# Minibinder against an L,D-transpeptidase family protein: swaps at the interface

The target is an L,D-transpeptidase family protein from Alphaproteobacteria, possibly one domain of it. Enzymes of this family are best known for cross-linking the bacterial cell wall. Nothing here was measured: the structures, the contacts and the effects on binding are all computed.

Target sequence: MKTQGGSPQQAPKIVVRSLSAGATRGVVSYGNLRFPCALGRTGRRSGKREGDGATPTGDFPLRSAYYRPDRLRRPQTRLSLTPLRPGDGWCDTTQDRNYNRPVRHPYPVSAEEMWRADGLYDLVVVMGYNDRPRVKGRGSAVFMHVARPGMLPTEGCVALARPHLERLLQAVKRNAVVSVRP

Starting binder, 64 residues: MAFTREELEVFAREAVEDSLGDPSATYESLRSEFVELFSSDAEEEELVEEVFDEIWAEVMAARQ

Backbone model:
């Protein structure tokens, strides 16, 4: 039985910060954990648009996590976790009825192929950005994923080195929220 | 220590160089924010401060 007096305002937060609005590097913190991360090539933005290269500011629930079962052992996590499959995609075509939703390839319009050769989605978490409700053109496929060598900027995702992302996912509670600060 | 010296240097350089375009940023304000973000105890604080000051001096010297 839920109590009437409880306020859930203290959902555990995965806080994403940097020292300037245009910075492409930042810090992810959760409890006592603190890790470097890569951010969008144009920094952070509250009014994100598709293709603008910005990491959106705001609070985003964690949805699903995926991993490459051929490249790493099943990560320990409280999150919903599904093995990625070669045909898994994510639609980024703003006019498509499945905009910002998972799809299966072959797909008739543009969609990301999530089974990437470069390993960025060897471990990946869907953030609840522009998904409930979806607004066409406000951006899609905003994830937490594995960083490129050198912590190179993303197109808007939050990227961490794989060992750091693994450790973060091991620690987070199911109801954790990603909070990207201005 | 949560961050290597090399990581701290990269972060500090980005922060200091970005501050050059911000007339409200000061050495004191930026340093305080940097230390808060990157250190969790007095031992880490000492290293973080050292790295920030080295990078500040490097960037300012290169621009003067």
């Amino acid at each position: 039985m839920k109590t009437q007096g409880g306020s859930p305002q203290q959902a555990p937060k995965i806080v994403v910060r940097s020292l300037s609005a245009g910075a492409t590097r930042g810090v992810v913190s959760y409890g006592n954990l603190r890790f470097p991360c890569a951010l969008g090539r144009t920094g952070r933005r509250s009014g994100k648009r598709e293709g603008d290269g910005a990491t959106p500011t705001g609070d985003f629930p964690l949805r699903s996590a995926y991993y490459r079962p051929d490249r790493l052992r099943r990560p320990q996590t409280r999150l919903s976790l599904t093995p990625l499959r070669p045909g898994d995609g994510w639609c980024d075509t703003t006019q498509d009825r499945n905009y910002n939703r998972p799809v299966r390839h072959p797909y008739p319009v543009s969609a990301e192929e999530m089974w990437r050769a470069d390993g960025l989605y060897d471990l990946v978490v869907v953030m609840g950005y522009n998904d409930r409700p979806r607004v066409k053109g406000r951006g899609s496929a905003v994830f937490m994923h594995v960083a490129r060598p050198g912590m190179l900027p993303t197109e808007g995702c939050v990227a961490l080195a794989r060992p750091h992302l693994e450790r973060l996912l091991q620690a987070v509670k199911r109801n954790a929220v990603v909070s990207v600060r201005p | 220590m949560a961050f290597t010296r090399e990581e701290l240097e990269v972060f500090a350089r980005e922060a200091v160089e970005d501050s050059l375009g911000d007339p409200s940023a000061t050495y004191e304000s930026l340093r305080s924010e940097f230390v808060e973000l990157f250190s969790s105890d007095a031992e880490e604080e000492e290293l973080v401060e050292e790295v920030f000051d080295e990078i500040w001096a490097e960037v300012m010297a290169a621009r003067q």

The starting design was a small helical protein that sat on two target strands, Arg17 with Arg25 to Val27 and Arg34 to Cys37, and on the loop from Ser18 to Thr24. From the binder's N-terminal loop, Phe3 lay against target Val27, Arg34, Phe35 and Pro36. On helix 1, Val10, Phe11 and Glu14 all met target Arg25, Phe11 also reached Gly26, Val27 and Pro36, Ala15 touched Leu19, and Asp18 hydrogen-bonded to Ser20. On helix 2, Phe34 covered target Leu19, while Leu37 sat among Arg17, Leu19 and Val27. The backbones of binder residues 37, 38 and 39 hydrogen-bonded to target Arg34.

Each trial below made one swap in the best design so far, called the parent.

## 1. Trial 1: p.Phe38Glu

Phe38, on binder helix 2, packed against target Val27, and its backbone hydrogen-bonded to Arg34. The swap put a charged, acidic side chain in place of the aromatic ring. The effect of p.Phe38Glu on binding was predicted to be detrimental, and the parent stayed as it was. The model did not place Glu38 reliably, so its contacts cannot be described. A likely reason is that a charged group is a poor partner for nonpolar Val27.

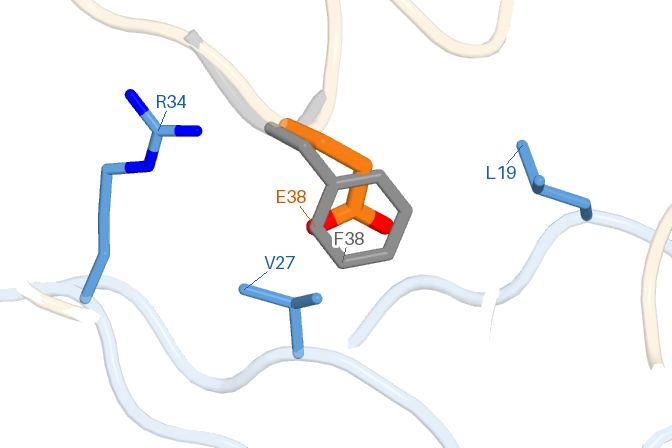
Close-up of p.Phe38Glu laid onto the earlier pose, with the old side chain in gray, the new one in orange and target Leu19, Val27 and Arg34 in blue. Throughout, dashed lines are the polar contacts of just the one model drawn; the discussion ignores those that don't recur across predictions.

## 2. Trial 2: p.Phe38Met

The same position was changed again, this time from phenylalanine to methionine, which is nonpolar but flexible and not aromatic. Phe38 still had its contact with target Val27 and its backbone bond to Arg34. The p.Phe38Met form of the binder was predicted to grip the target more tightly, and it became the new parent. Met38 kept both interactions, so the contacts alone do not explain the gain. Perhaps the slimmer, more flexible chain fitted better beside Val27.

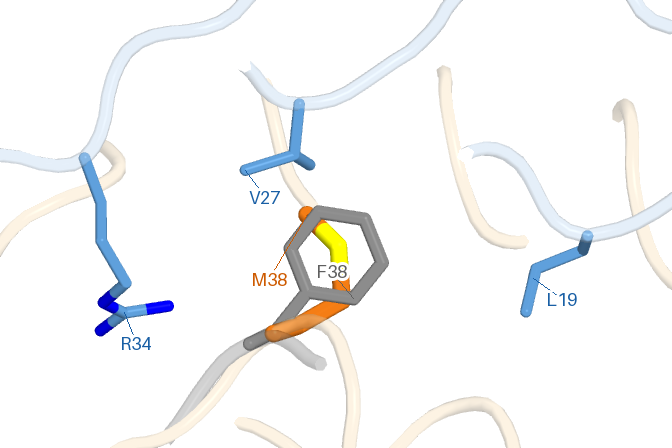
Close-up of p.Phe38Met with target Leu19, Val27 and Arg34.

## 3. Trial 3: p.Ser39Ala

Ser39 follows helix 2, in a loop. In this parent it came only marginally close to target Arg34. The swap removed its hydroxyl group. In this model, p.Ser39Ala appeared to leave the binder no better or worse at binding the target, so it was not carried forward. Ala39 had the same marginal contact with Arg34, which suggests that the hydroxyl was doing little there.

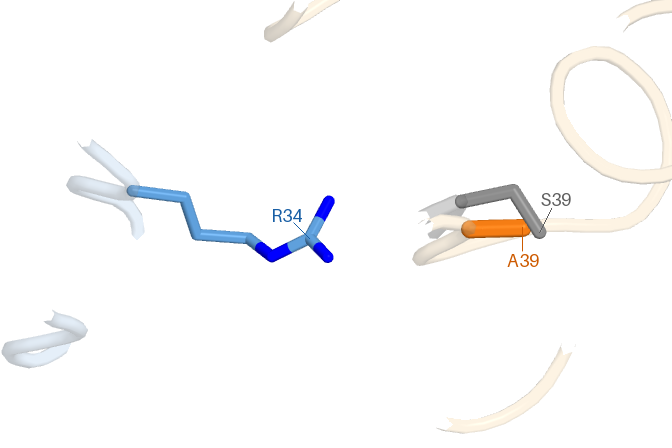
Close-up of p.Ser39Ala with target Arg34.

## 4. Trial 4: p.Glu14Lys

Glu14, on helix 1, lay against target Ala23, and its side chain hydrogen-bonded to both the backbone and the side chain of Thr24. The swap replaced this acid with a long basic residue. For the binder carrying p.Glu14Lys, association with the target was predicted to be strongly disfavored relative to the parent, which was kept. The position of Lys14 was too uncertain to read any contacts from it. The swap did reverse the charge close to target Arg25, and repulsion between the two positive groups may have contributed.

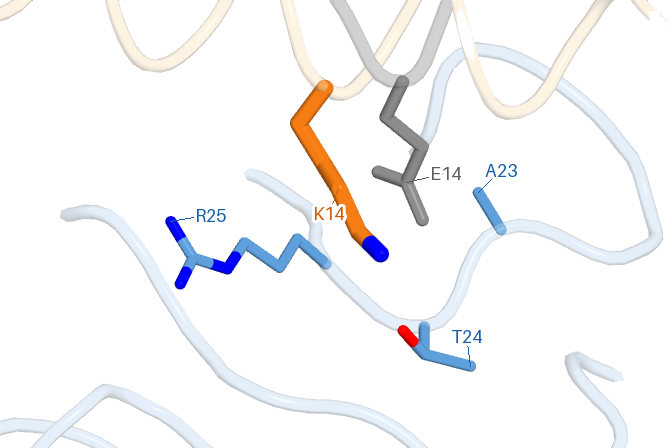
Close-up of p.Glu14Lys with target Ala23, Thr24 and Arg25.

## 5. Trial 5: p.Glu7Phe

Glu7 sat one helical turn after the start of the chain's first helix residues, with only a glancing contact to target Pro36. The swap exchanged its acid for a large aromatic ring. Predicted affinity annotation (p.Glu7Phe): improvement over the parent. The swap was carried forward. Phe7 packed against both Arg25 and Pro36 of the target, while neighboring Phe11 gave up Pro36 and took up Leu19. The gain probably came from the broader nonpolar surface that the ring offered to Pro36.

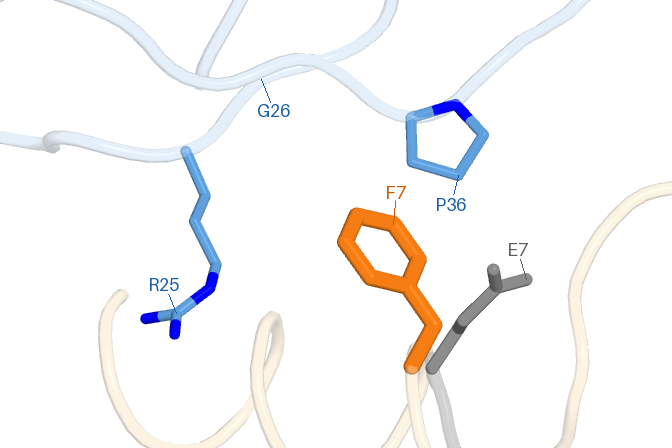
Close-up of p.Glu7Phe with target Arg25, Gly26 and Pro36.

## 6. Trial 6: p.Glu33Leu

Glu33, on helix 2, was at the margin of the interface, just within reach of target Leu19. The swap made it nonpolar. Given p.Glu33Leu, the binder would be expected to bind the target no differently, and the parent was retained. Leu33 did pack against Leu19. Elsewhere, binder Glu14 formed a salt bridge with target Arg25 but lost its contact with Ala23. The contacts do not show why the added nonpolar packing brought no benefit; Leu19 may already have been well covered by other binder residues.

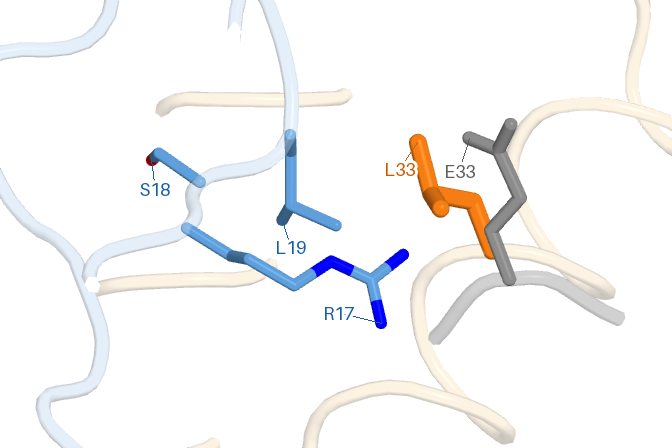
Close-up of p.Glu33Leu with target Arg17, Ser18 and Leu19.

## 7. Trial 7: p.Ala25Ile

Ala25 lay in the loop between helices 1 and 2 and had no lasting contact with the target. The swap gave it a larger, branched nonpolar side chain. The effect of p.Ala25Ile on binding was predicted to be favorable, and the swap joined the parent. Ile25 did not touch the target either, so the interface offers no explanation. An indirect effect, such as better packing within the binder, is possible but was not shown.

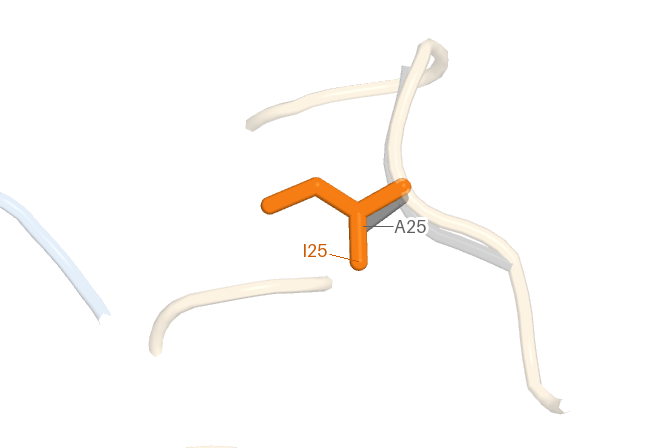
Close-up of p.Ala25Ile, with no target residue near enough to be drawn.

## 8. Trial 8: p.Phe34Leu

Phe34, on helix 2, packed its ring against target Leu19. The swap kept the side chain nonpolar but made it smaller and removed the aromatic ring. The p.Phe34Leu form of the binder was predicted to grip the target less tightly, and the parent was kept. Leu34 still met Leu19, and binder Leu30 joined it there, but the backbone hydrogen bond from Met38 to target Arg34 was lost. The smaller side chain probably covered Leu19 less fully.

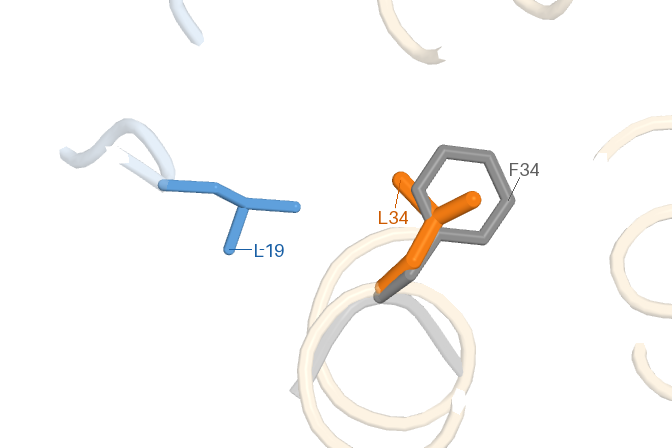
Close-up of p.Phe34Leu with target Leu19.

## 9. Trial 9: p.Ser40Thr

Ser40, in the loop after helix 2, only brushed target Arg34. The swap added a methyl group and kept the hydroxyl. In this model, p.Ser40Thr appeared to leave the binder neither better nor worse at binding the target, and it was not adopted. Thr40 packed against Arg34, but two other interactions with that arginine disappeared: the backbone hydrogen bond from Met38 and the salt bridge from Glu44. The gain and the losses may have canceled out.

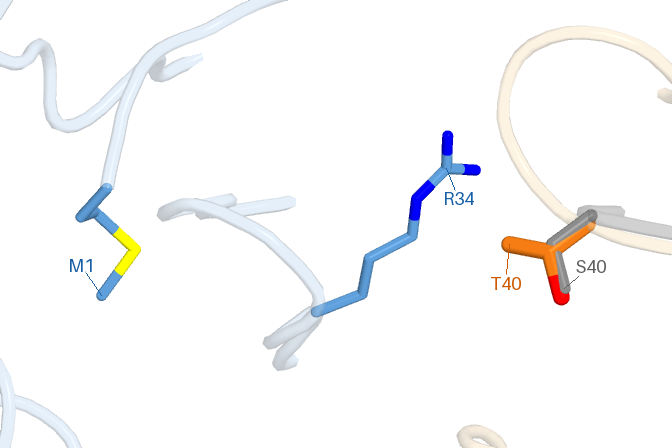
Close-up of p.Ser40Thr with target Met1 and Arg34.

## 10. Trial 10: p.Phe3Leu

Phe3, in the N-terminal loop, spanned target Val27, Arg34, Phe35 and Pro36. The swap replaced its ring with a smaller nonpolar side chain. For the binder carrying p.Phe3Leu, association with the target was predicted to be far less favored than for the parent, which stayed in place. Leu3 packed only against Pro36. The backbone of Ser39 gained a hydrogen bond to Arg34, while Glu33 lost its contact with Leu19. Leucine was probably too small to cover the surface that the ring had covered.

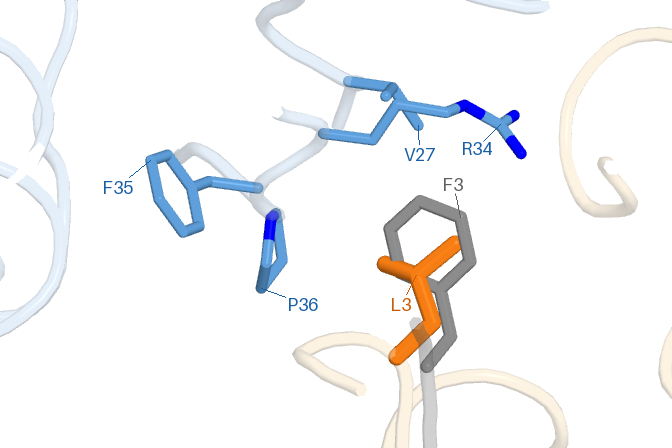
Close-up of p.Phe3Leu with target Val27, Arg34, Phe35 and Pro36.

## 11. Trial 11: p.Val10Glu

Val10, on helix 1, packed against target Arg25. The swap introduced an acid opposite that basic residue. Predicted affinity annotation (p.Val10Glu): no departure from the parent. The swap was left out. Glu10 kept the contact and added a salt bridge with Arg25; Phe11 also gained Val27, and Glu33 lost Leu19. Charged groups must shed water to pair, and that cost may have offset the attraction.

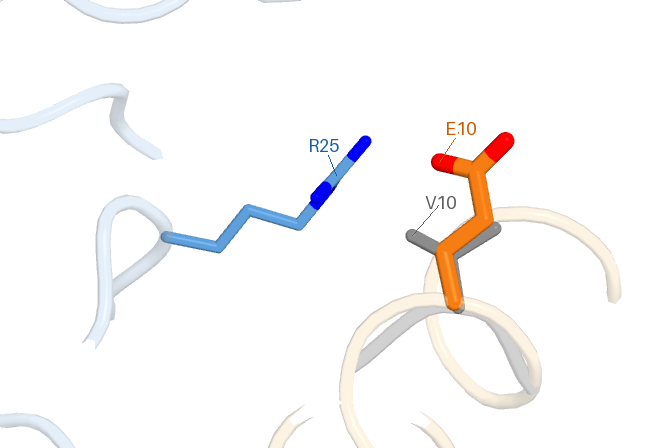
Close-up of p.Val10Glu with target Arg25.

## 12. Trial 12: p.Ser39Ala

The loop swap from trial 3 was repeated on a parent that now also carried p.Glu7Phe/p.Ala25Ile. Ser39 again had only a marginal contact with target Arg34. Given p.Ser39Ala, the binder would likely bind the target no differently, and the parent did not change. Ala39 stayed just as marginal. As before, the hydroxyl seemed to contribute little.

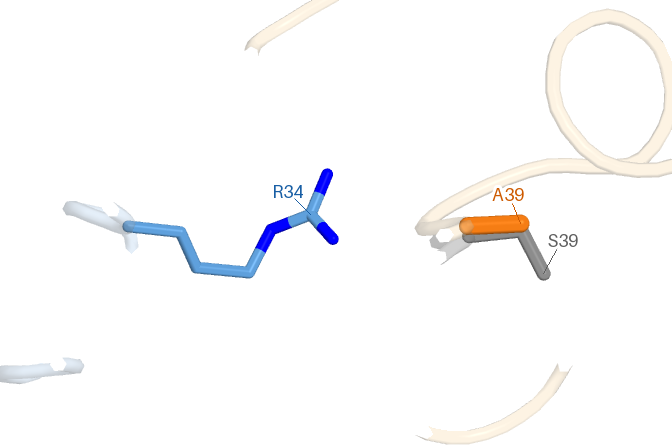
Close-up of p.Ser39Ala with target Arg34.

## 13. Trial 13: p.Leu37Val

Leu37, on helix 2, packed among target Arg17, Leu19 and Val27, and its backbone hydrogen-bonded to Arg34. The swap shortened the side chain but kept it nonpolar. The effect of p.Leu37Val on binding was predicted to be strongly detrimental, and the parent was kept. Val37 touched the same three residues, but the backbone bond to Arg34 was gone. That loss and the shorter side chain's poorer filling may both have mattered.

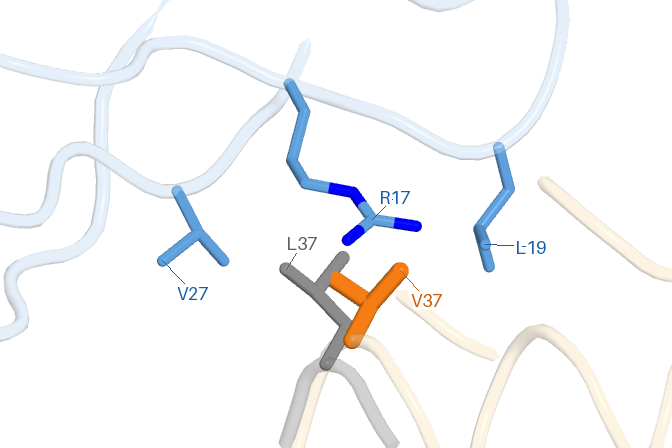
Close-up of p.Leu37Val with target Arg17, Leu19 and Val27.

## 14. Trial 14: p.Val10Gly

Val10 still packed against target Arg25. This swap removed its side chain altogether, in the middle of helix 1, where glycine would usually be expected to loosen the helix. The p.Val10Gly form of the binder was predicted to grip the target more tightly, and it became the parent. Gly10 barely reached Arg25, but Glu14 now formed a salt bridge with that arginine, and Leu30 packed against Leu19. Removing the valine may have given Glu14 and Arg25 more room to pair.

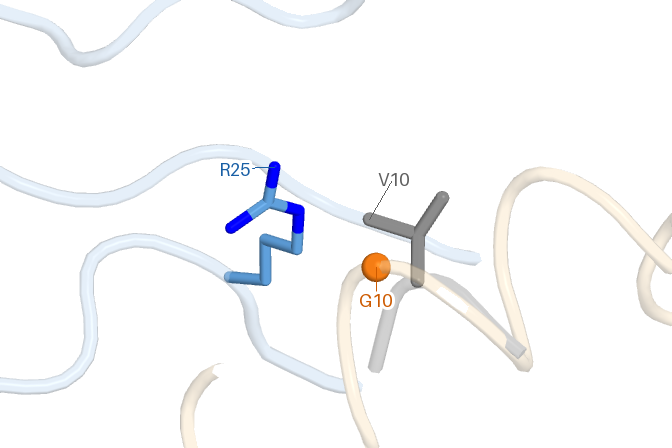
Close-up of p.Val10Gly with target Arg25.

## 15. Trial 15: p.Glu14Ser

In this parent, Glu14 touched target Ala23, hydrogen-bonded through its side chain to the backbones of Thr24 and Arg25 and to the side chain of Thr24, and formed a salt bridge with Arg25. The swap put in a short, uncharged polar residue. In this model, p.Glu14Ser appeared to leave the binder much worse at binding the target, and it was dropped. Ser14 made only slight contact with Arg25, although Leu37 gained Ser18. Serine has neither the length nor the charge to replace what the glutamate did.

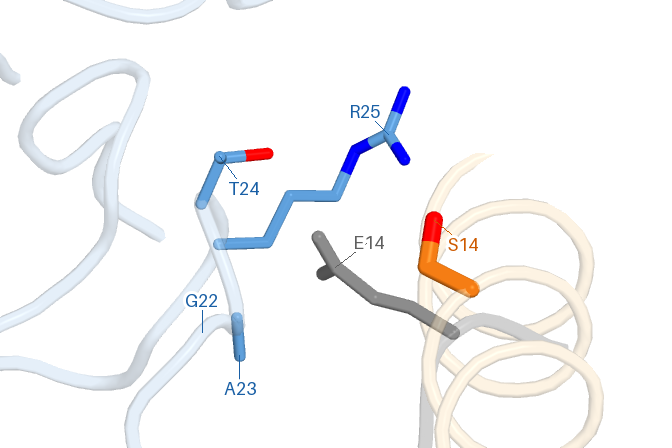
Close-up of p.Glu14Ser with target Gly22, Ala23, Thr24 and Arg25.

## 16. Trial 16: p.Asp18Arg

Asp18, near the end of helix 1, hydrogen-bonded to target Ser20 and packed against it. The swap replaced a short acid with a long base. For the binder carrying p.Asp18Arg, association with the target was predicted to be disfavored relative to the parent, which was retained. Arg18 hydrogen-bonded to the backbone of Gly22 and packed on Gly22 and Ala23. Glu14 gained packing on Thr24 and Leu37 gained Ser18, but Ala15 and Leu30 both lost Leu19. Adding positive charge to a site already rich in target arginines may have been unfavorable.

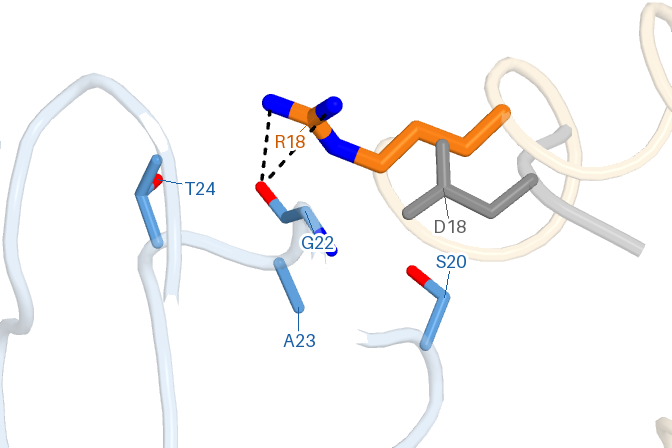
Close-up of p.Asp18Arg with target Ser20, Gly22, Ala23 and Thr24.

## The best design

The overall best was the parent left by trial 14, which carried p.Glu7Phe/p.Val10Gly/p.Ala25Ile/p.Phe38Met. Its predicted improvement over the starting design was large.

Final binder: MAFTREFLEGFAREAVEDSLGDPSITYESLRSEFVELMSSDAEEEELVEEVFDEIWAEVMAARQ

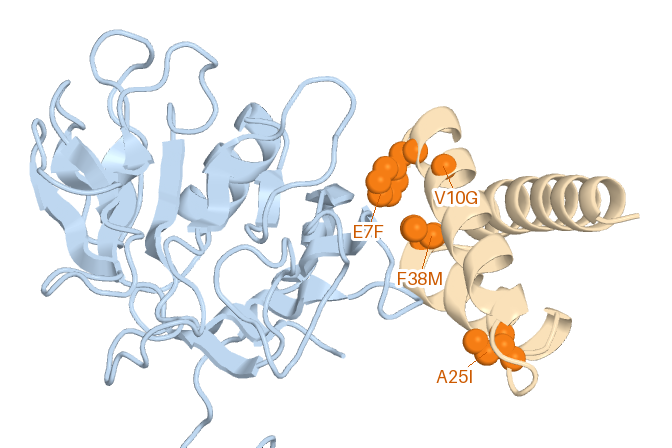
The whole final complex, with the target in pale blue, the binder in pale orange and the side chains that differ from the start as orange spheres.

## What this target wants from a binder

The predictions favor a nonpolar core with acids placed around it. Aromatic rings suited positions 3, 7 and 34, where they covered target Pro36 and its neighbors or Leu19; leucine was a poor substitute at 3 and 34. Position 37 favored leucine over the shorter valine. Position 38, beside Val27, favored methionine over phenylalanine, and glutamate was worse than either.

The target's arginines and the loop from Ser20 to Thr24 called for well-placed acids. Glu14 was the clearest case, since both lysine and serine there were predicted to be much worse. Asp18 was favored over arginine. An acid was not helpful everywhere near Arg25, however: glutamate at position 10 changed nothing, while glycine there was favored.

Positions 33, 39 and 40 tolerated the swaps tried. The benefit of isoleucine at position 25 has no explanation in the contacts, so it is a weaker guide for other designs. The main things to avoid are basic residues at 14 and 18, a charge against Val27, and trimming the large nonpolar side chains at 3, 34 and 37.